# Editing a nanobody against a PadR family protein

The target was Transcription regulator PadR N-terminal domain-containing protein.

Target sequence, possibly a single domain: MKIENTKAQMRKGVLEYCILSILRDEDAYVAEILDTLKDAKLLVVEGTIYPLLTRLKNAGLLSYRWEESTSGPPRKYYGLTETGKLFLKELSSTWDDLHNAVTKVTTKKTKQDE

Starting nanobody: EVQLVESGGGLVQPGGSLTLSCAASGSISNILLIAWYRQAPGKKRELVAGIFSSGDIEYMDSVKGRFTISRDNAKNSVYLQMNSLRAEDTAVYYCAAIRFNEFRLRTYWGQGTLVTVSS

Structure prediction before any mutation:
């Protein structure tokens, strides 16, 4: 198995969690979601992000509305549904538990503690 | 992976009741949400009711007070009790599970069960 395939599968689950987290506090356009991911060094192209957004929307975790623009065509403005907010709460707790467990196993406290 | 089998659909008159069942099998650990969705002809699939691993429950507004979701952990099954059925409740009802394992989200869908509400 090539390491690139493993990395791609891990990124998809991370990206969905990131998308839900970005939309937690504030609705956003796709460009803003992509910019937030880019700033965090999770560079993602539009061809990758739209299938993820569609999957999350079809699961009822997010929705969008069209926003009119005086300077261009209307744009999709995404936000979490109420179910999406509850799902993110559950997912965040599960993610934190997994992250903490992995970190404890793979990281030394200090160079001399272990 | 996760297998979901729905049952309980059928033809019922307005004001009637049905109970839908969803039996889960396979790799059912780390399921965060089991939910019922429905899709009427010519419409998009919509979330109807969901039960989270925490026990929290969510309903869409139009079914609140009429539908009740419940879970039987010993049978790995989720039920949707549908009361006071209306013609607009006619749809194919799907069970789905959203699983988080090893930093991956996966959604699993059942095959669906048809509910028809008609005089």
């Amino acid at each position: 198995m090539k390491i690139e395939n493993t990395k791609a599968q891990m990124r998809k689950g991370v990206l969905e969690y990131c998308i839900l987290s970005i939309l937690r506090d504030e609705d956003a356009y796709v460009a803003e979601i992509l910019d937030t991911l880019k700033d965090a060094k999770l560079l993602v192209v539009e061809g990758t992000i739209y299938p993820l957004l569609t999957r999350l929307k079809n699961a009822g975790l997010l929705s969008y509305r069209w926003e009119e623009s005086t300077s261009g065509p209307p744009r999709k403005y995404y936000g979490l549904t109420e179910t999406g907010k509850l799902f993110l709460k559950e997912l965040s707790s599960t993610w934190d538990d997994l992250h903490n467990a992995v970190t404890k196993v793979t990281t030394k406290k200090t160079k001399q503690d272990e | 992976e996760v297998q979901l089998v729905e049952s309980g659909g059928g033809l019922v008159q307005p004001g009637g009741s049905l109970t839908l069942s969803c039996a889960a099998s396979g790799s059912i650990s780390n399921i965060l949400l089991i939910a019922w969705y429905r899709q009427a002809p010519g419409k998009k699939r919509e979330l109807v009711a969901g039960i989270f691993s925490s026990g929290d429950i969510e309903y869409m507004d139009s079914v609140k007070g009429r539908f009740t979701i419940s879970r039987d952990n010993a049978k790995n099954s989720v039920y949707l009790q549908m009361n006071s059925l209306r013609a607009e409740d006619t749809a194919v009802y799907y069970c789905a599970a959203i699983r988080f394992n090893e930093f991956r989200l996966r959604t699993y869908w059942g095959q669906g069960t048809l509910v028809t509400v008609s005089s």

Every structure and every shift in binding described here came from computation, and none was measured.

## Ser53Arg

Let's begin in the binder's CDR2 loop, where Ser53Arg was predicted to improve binding. Serine had made a hydrogen bond to the target's Glu90. Arginine formed a salt bridge with that glutamate, hydrogen-bonded to its backbone, and reached a turn along the helix to bond with Thr94. Its length and positive charge probably both suited this site. This mutant became the running best.

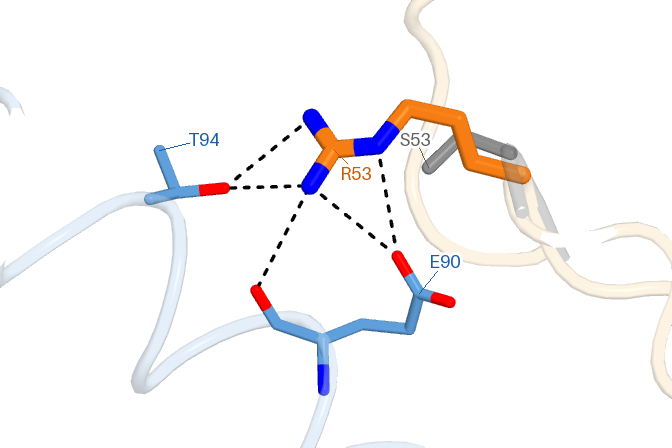
Ser53Arg beside target Glu90 and Thr94, with the old side chain gray, the new one orange and target residues blue. In every panel, a dashed line is a polar contact in that particular model; the discussion ignores those that don't recur across predictions.

## Arg53Lys and Leu105Glu

With Arg53Lys and, in CDR3, Leu105Glu, computed binding went down sharply. No reliable complex emerged, so we have only the old contacts to reason from. Arginine had held target Glu90 and Thr94, while leucine had rested against target Glu16, Phe87 and Leu91. Lysine kept the positive charge, making the new acid beside Glu16 the likelier culprit, though the edits were not separated.

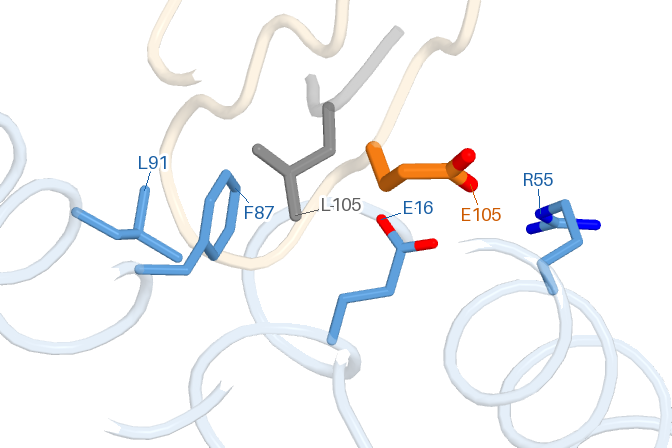
Leu105Glu, laid onto the earlier design's pose, with target Glu16, Arg55, Phe87 and Leu91.

## Phe52Leu and Leu105Tyr

Pairing Phe52Leu in CDR2 with Leu105Tyr made predicted affinity fall steeply. The binder's phenylalanine had spread across target Thr83, Leu86, Phe87 and Glu90. Leucine may have covered that helix less well, or tyrosine may have crowded the space by target Phe87 and Leu91. The mutant could not be placed firmly enough to tell.

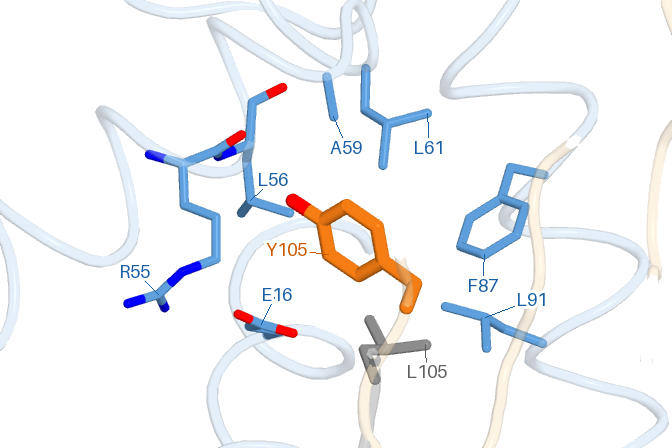
Leu105Tyr among target residues including Glu16, Leu61, Phe87 and Leu91.

## Asp56Ser and Ile98Ala

Asp56Ser in CDR2 and Ile98Ala in CDR3 were together predicted to impair binding severely, leaving the bound arrangement uncertain. The aspartate had only grazed target Leu86, whereas the isoleucine had leaned on target Phe87. Shrinking it to a methyl group plausibly left a gap beside that ring.

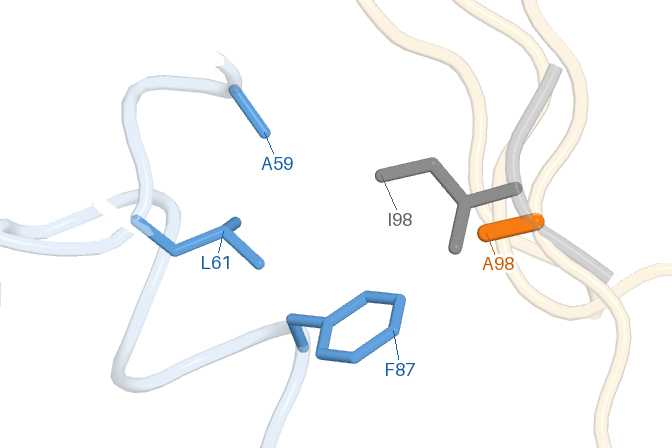
Ile98Ala with target Ala59, Leu61 and Phe87.

## Leu105Asp

Leu105Asp came alone, and computed binding went far down. Again there was no dependable structure, but here we can assign the loss to one edit. A short acid had replaced a leucine that touched target Glu16, Phe87 and Leu91. It probably gave up nonpolar contact while bringing two negative charges together.

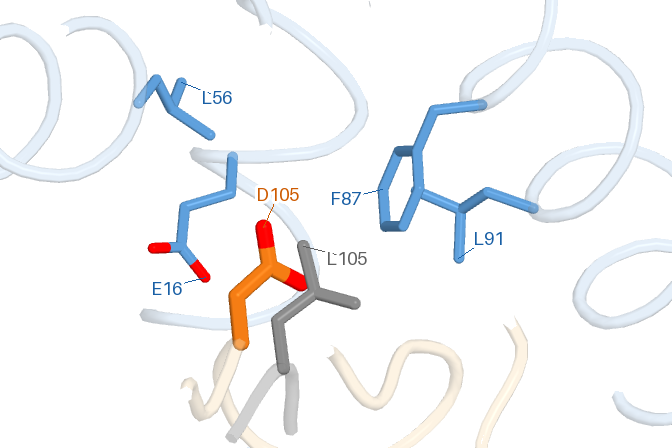
Leu105Asp, overlaid on the earlier design's pose, with target Glu16, Leu56, Phe87 and Leu91.

## Ile98Tyr and Leu105Ile

The next mutant combined Ile98Tyr with Leu105Ile, and predicted affinity rose. Tyrosine kept the contact with target Phe87, extended to Ala59 and Leu61, and hydrogen-bonded to the Ala59 backbone, which the binder's framework Tyr37 released. The new isoleucine stayed on target Phe87 and Leu91, traded Glu16 for Leu61, and bonded through its backbone to Arg55.

Next door, binder Arg104 gained contact with target Lys12 and a salt bridge to Glu16, although it also approached the like-charged Arg55. Fuller coverage of the nonpolar patch may explain the gain, but neither edit can claim it alone. Both joined Arg53 in the running best.

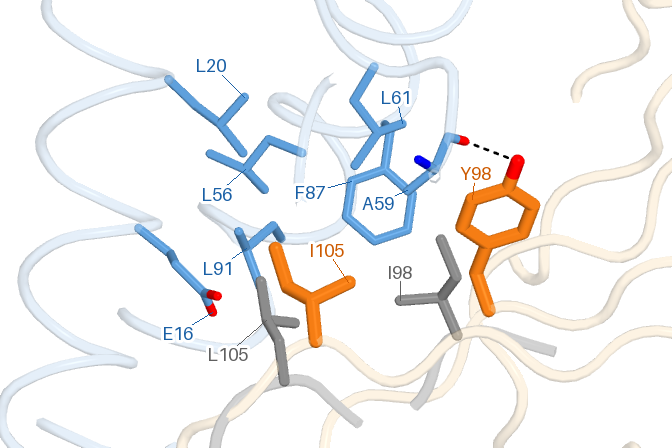
Ile98Tyr and Leu105Ile with target residues including Ala59, Leu61, Phe87 and Leu91.

## Leu32Lys and Glu58Tyr

Leu32Lys in CDR1, together with Glu58Tyr in CDR2, sent computed binding down a long way, and no trustworthy placement was found. Leucine had lain against target Phe87 and Leu91, an unwelcoming surface for a charge. Glutamate had touched target Glu82, Thr83 and Leu86, with a hydrogen bond to Thr83. Either replacement could have done the damage.

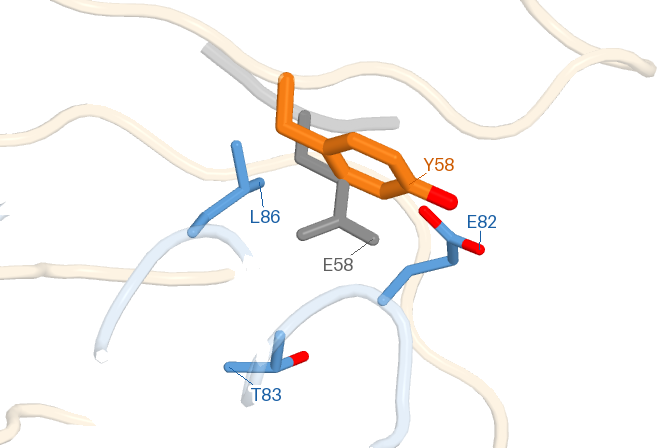
Glu58Tyr beside target Glu82, Thr83 and Leu86.

## Tyr98Leu and Phe100Tyr

Back in CDR3, Tyr98Leu with Phe100Tyr was predicted to impair binding. Leucine still met target Leu61 and Phe87 but lost Ala59, whose backbone hydrogen bond returned to binder Tyr37. The new tyrosine kept target Leu91 and Thr94 but lost Trp95, and binder Ile105 slipped off target Leu61 and Leu91. The loop seems to have fitted less snugly.

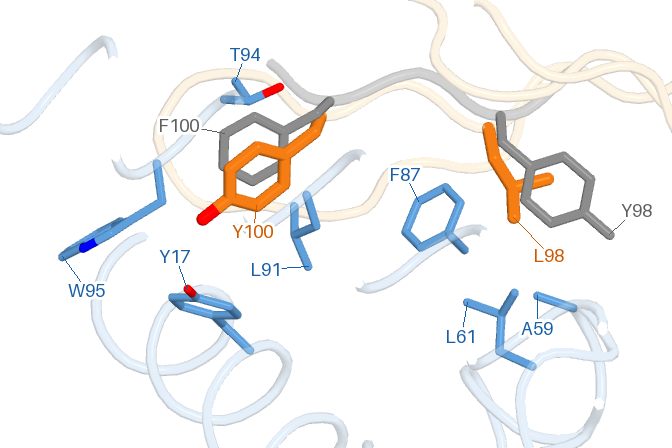
Tyr98Leu and Phe100Tyr with target residues including Ala59, Leu61, Phe87, Leu91 and Trp95.

## Leu32Arg and Phe100Tyr

When Leu32Arg accompanied Phe100Tyr, predicted affinity fell heavily, with no credible complex to inspect. Both original side chains had touched target Leu91, and both replacements were more polar. As with lysine earlier, a charge at binder position 32 may have been poorly tolerated beside target Phe87, though neither charge was tested alone.

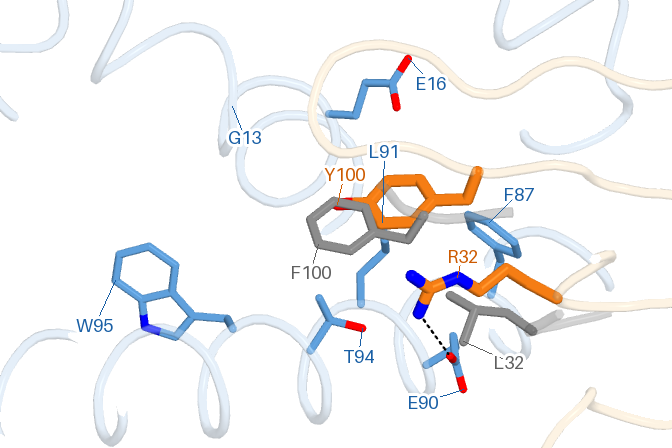
Leu32Arg and Phe100Tyr near target Phe87, Glu90, Leu91, Thr94 and Trp95.

## Phe100Met and Arg104Trp

For Phe100Met plus Arg104Trp, computed binding went down substantially. Methionine retained target Leu91 and Thr94 but not Trp95. Arginine had hydrogen-bonded to target Gln9, lain along Lys12 and paired with Glu16, whereas tryptophan merely brushed Gln9 and Gly13. Thinner contact at both sites probably contributed.

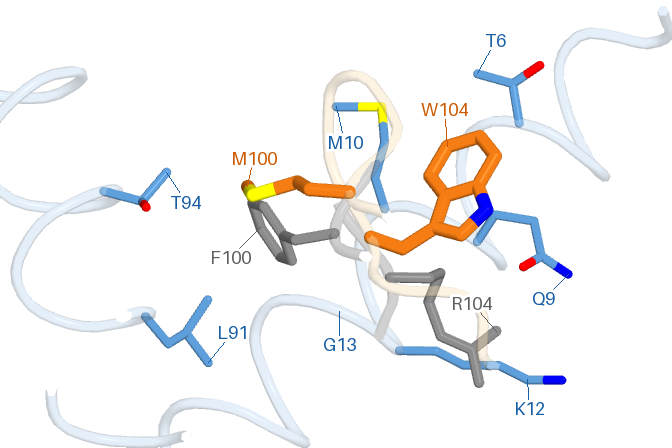
Phe100Met and Arg104Trp with target residues including Gln9, Lys12, Gly13, Leu91 and Thr94.

## Asp56Asn and Phe100Tyr

The mutant carrying Asp56Asn and Phe100Tyr saw predicted affinity fall. Yet asparagine replaced a like-charge encounter with target Glu90 by a hydrogen bond, and tyrosine bonded to target Trp95 while staying on Leu91. Against that, tyrosine lost target Thr94, and binder Arg104 no longer nestled against target Gln9. These contacts did not clearly explain the result.

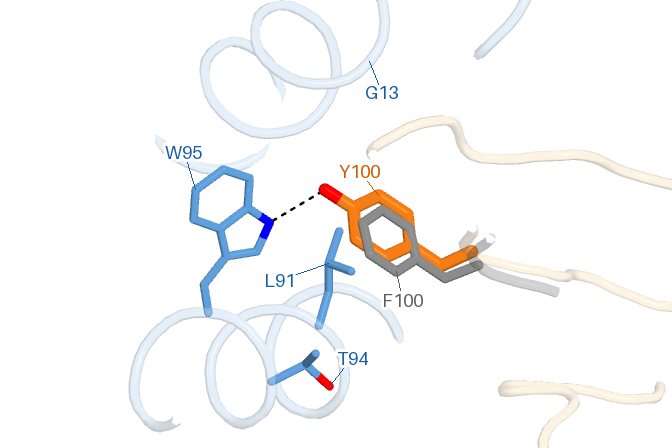
Phe100Tyr with target Gly13, Leu91, Thr94 and Trp95.

## Arg104Asn

On its own, Arg104Asn was predicted to impair binding greatly. Asparagine still touched target Lys12, but the hydrogen bond to Gln9 and the salt bridge to Glu16 were gone. In this version of the binder, those links apparently outweighed any relief from removing a positive charge near target Arg55.

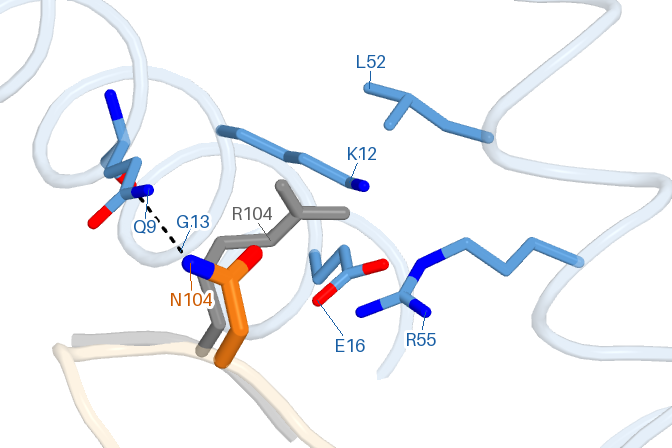
Arg104Asn near target Gln9, Lys12, Glu16 and Arg55.

## Arg104Ser and Arg106Ser

Two CDR3 arginines changed in Arg104Ser and Arg106Ser, and computed binding went down steeply. The mutant's position on the target was unresolved. Binder Arg106 had only skimmed target Arg55, so losing the other arginine's reach to target Gln9 and Glu16 seems the more plausible cause.

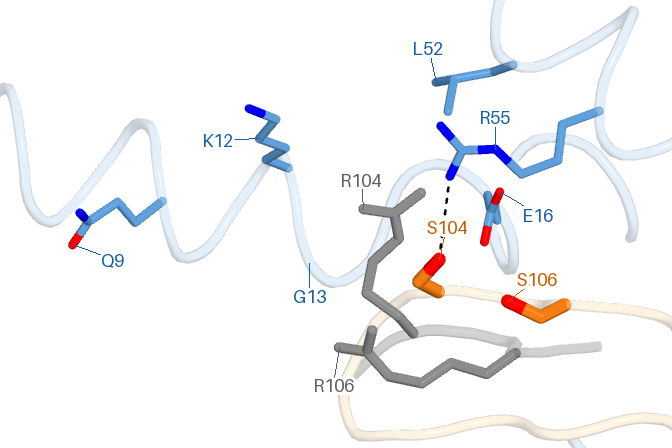
Arg104Ser and Arg106Ser near target Gln9, Lys12, Glu16 and Arg55.

## Tyr98Met and Arg104Tyr

Tyr98Met with Arg104Tyr brought a large fall in predicted affinity. Methionine covered target Ala59, Leu61 and Phe87 but had no hydroxyl for the backbone hydrogen bond. The new tyrosine kept only target Lys12, and binder Ile105 lost its hold on target Arg55 and Leu91. Bulk alone apparently did not make up for the missing polar links.

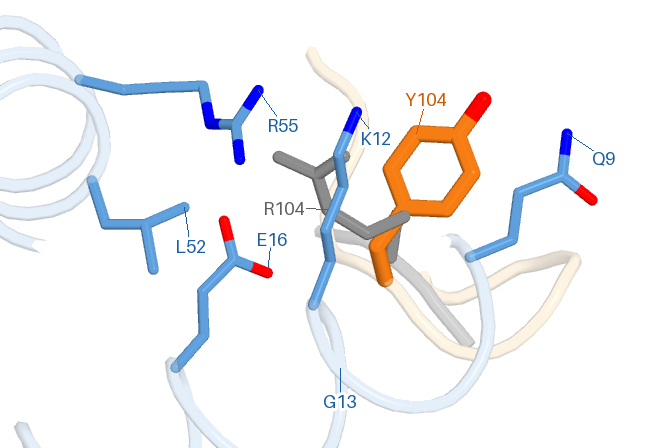
Arg104Tyr beside target Gln9, Lys12, Glu16 and Arg55.

## Arg53Ser

Arg53Ser restored the starting residue, and computed binding went down. In the running best, arginine had hydrogen-bonded to target Thr94. Serine bonded to Glu90 instead, and binder Tyr98 lost its close fit against target Ala59. So we have now seen arginine favored over serine in two settings, perhaps for its longer reach.

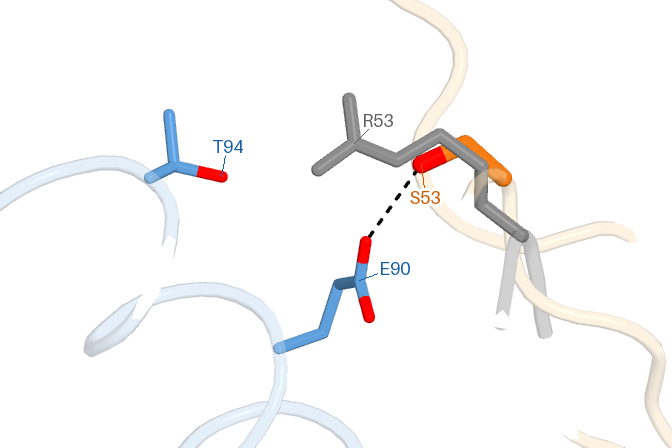
Arg53Ser with target Glu90 and Thr94.

## Phe103Tyr and Arg104Ser

The neighboring edits Phe103Tyr and Arg104Ser were predicted to impair binding badly, and they yielded no convincing bound structure. Phenylalanine had sat among target Met10, Trp95 and Leu98, where a hydroxyl might be costly to bury. But serine also removed the arginine that paired with target Glu16, so the tyrosine's own effect remained unknown.

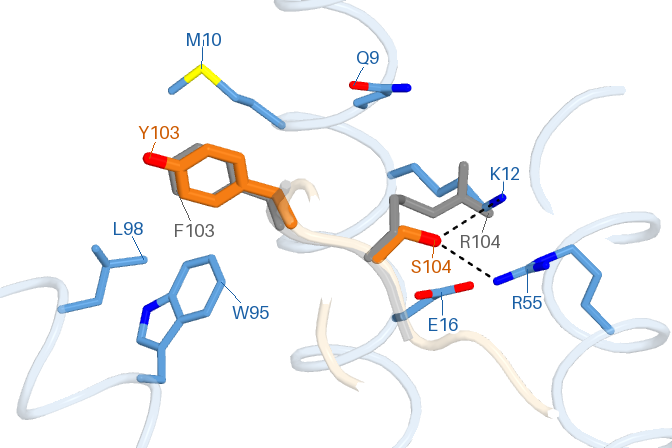
Phe103Tyr and Arg104Ser with target residues including Met10, Glu16, Trp95 and Leu98.

## Phe52Ser and Arg104Gln

With Phe52Ser and Arg104Gln, computed binding went up. Serine gave up target Phe87 but kept Leu86 and Glu90, adding a hydrogen bond to the latter. Binder Leu33 gained contact with target Leu86, and binder Tyr37 bonded to target Thr83.

Glutamine, meanwhile, scarcely reached target Gln9, and binder Phe100 and Ile105 shed some nonpolar contact. Given the other mutants at position 104, the contacts explained this poorly. A better fit around CDR2 may have offset the lost salt bridge, but neither edit was isolated. Both were carried into the running best.

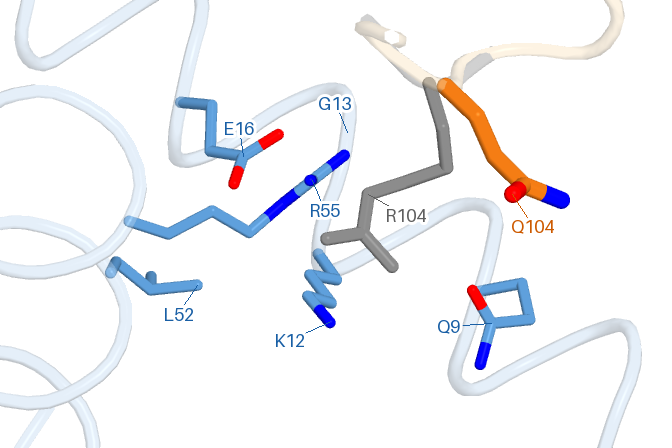
Arg104Gln near target Gln9, Lys12, Glu16 and Arg55.

## Ser52Tyr and Arg53Tyr

Ser52Tyr and Arg53Tyr put two rings into CDR2, and predicted affinity fell sharply. Binder Tyr52 regained target Phe87 and bonded to the Thr83 backbone, but lost serine's hydrogen bond to Glu90. Binder Tyr53 hardly met target Glu90, forfeiting the salt bridge and the bond to Thr94. Framework hydrogen bonds to target Thr83 and Asn58 also disappeared. The weakened polar network probably mattered, and the running best stood.

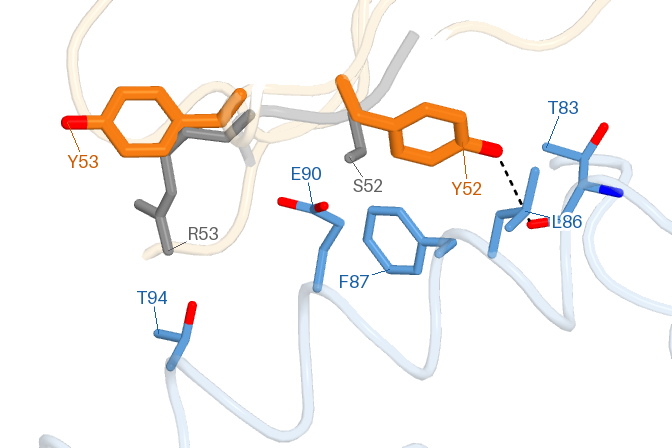
Ser52Tyr and Arg53Tyr with target Thr83, Leu86, Phe87, Glu90 and Thr94.

## Phe52Ser, Ser53Arg, Ile98Tyr, Arg104Gln and Leu105Ile together

The best design overall carried these five edits. Its predicted affinity had risen far above that of the starting nanobody, although its interface was modelled with only moderate confidence.

Final sequence: EVQLVESGGGLVQPGGSLTLSCAASGSISNILLIAWYRQAPGKKRELVAGISRSGDIEYMDSVKGRFTISRDNAKNSVYLQMNSLRAEDTAVYYCAAYRFNEFQIRTYWGQGTLVTVSS

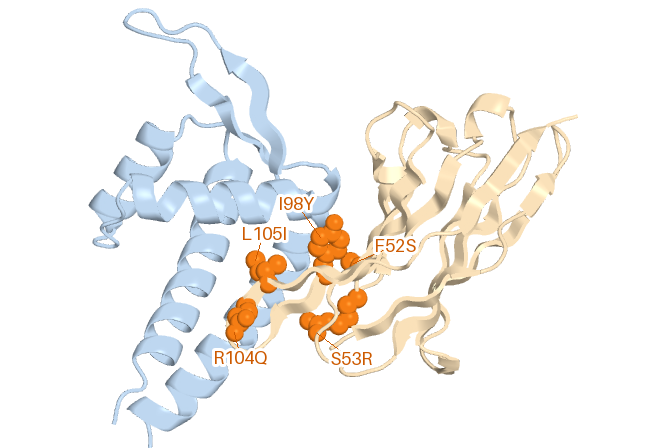
The whole final complex, with the target pale blue, the binder pale orange and side chains that differ from the start as orange spheres.

So what did this target want? The predictions favored nonpolar cover around target Phe87 and Leu91, supplied by binder Leu32, Leu33, Phe100 and Ile105, with binder Phe103 against target Met10, Trp95 and Leu98. At binder position 98 they favored tyrosine, which offered both a ring for that surface and a hydrogen bond to the target's Ala59 backbone. Around target Glu90 they favored polar partners: arginine at binder position 53, flanked by serines at 52 and 54. Binder position 104 appeared to depend on context, since arginine beat asparagine, and glutamine came out ahead in its one pairing, with Ser52.

The predictions argued most directly against an acid at binder position 105. With less certainty, because the edits came in pairs, they disfavored a positive charge at 32, tyrosines at both 52 and 53, smaller side chains at 98, and replacing the phenylalanines at 100 and 103.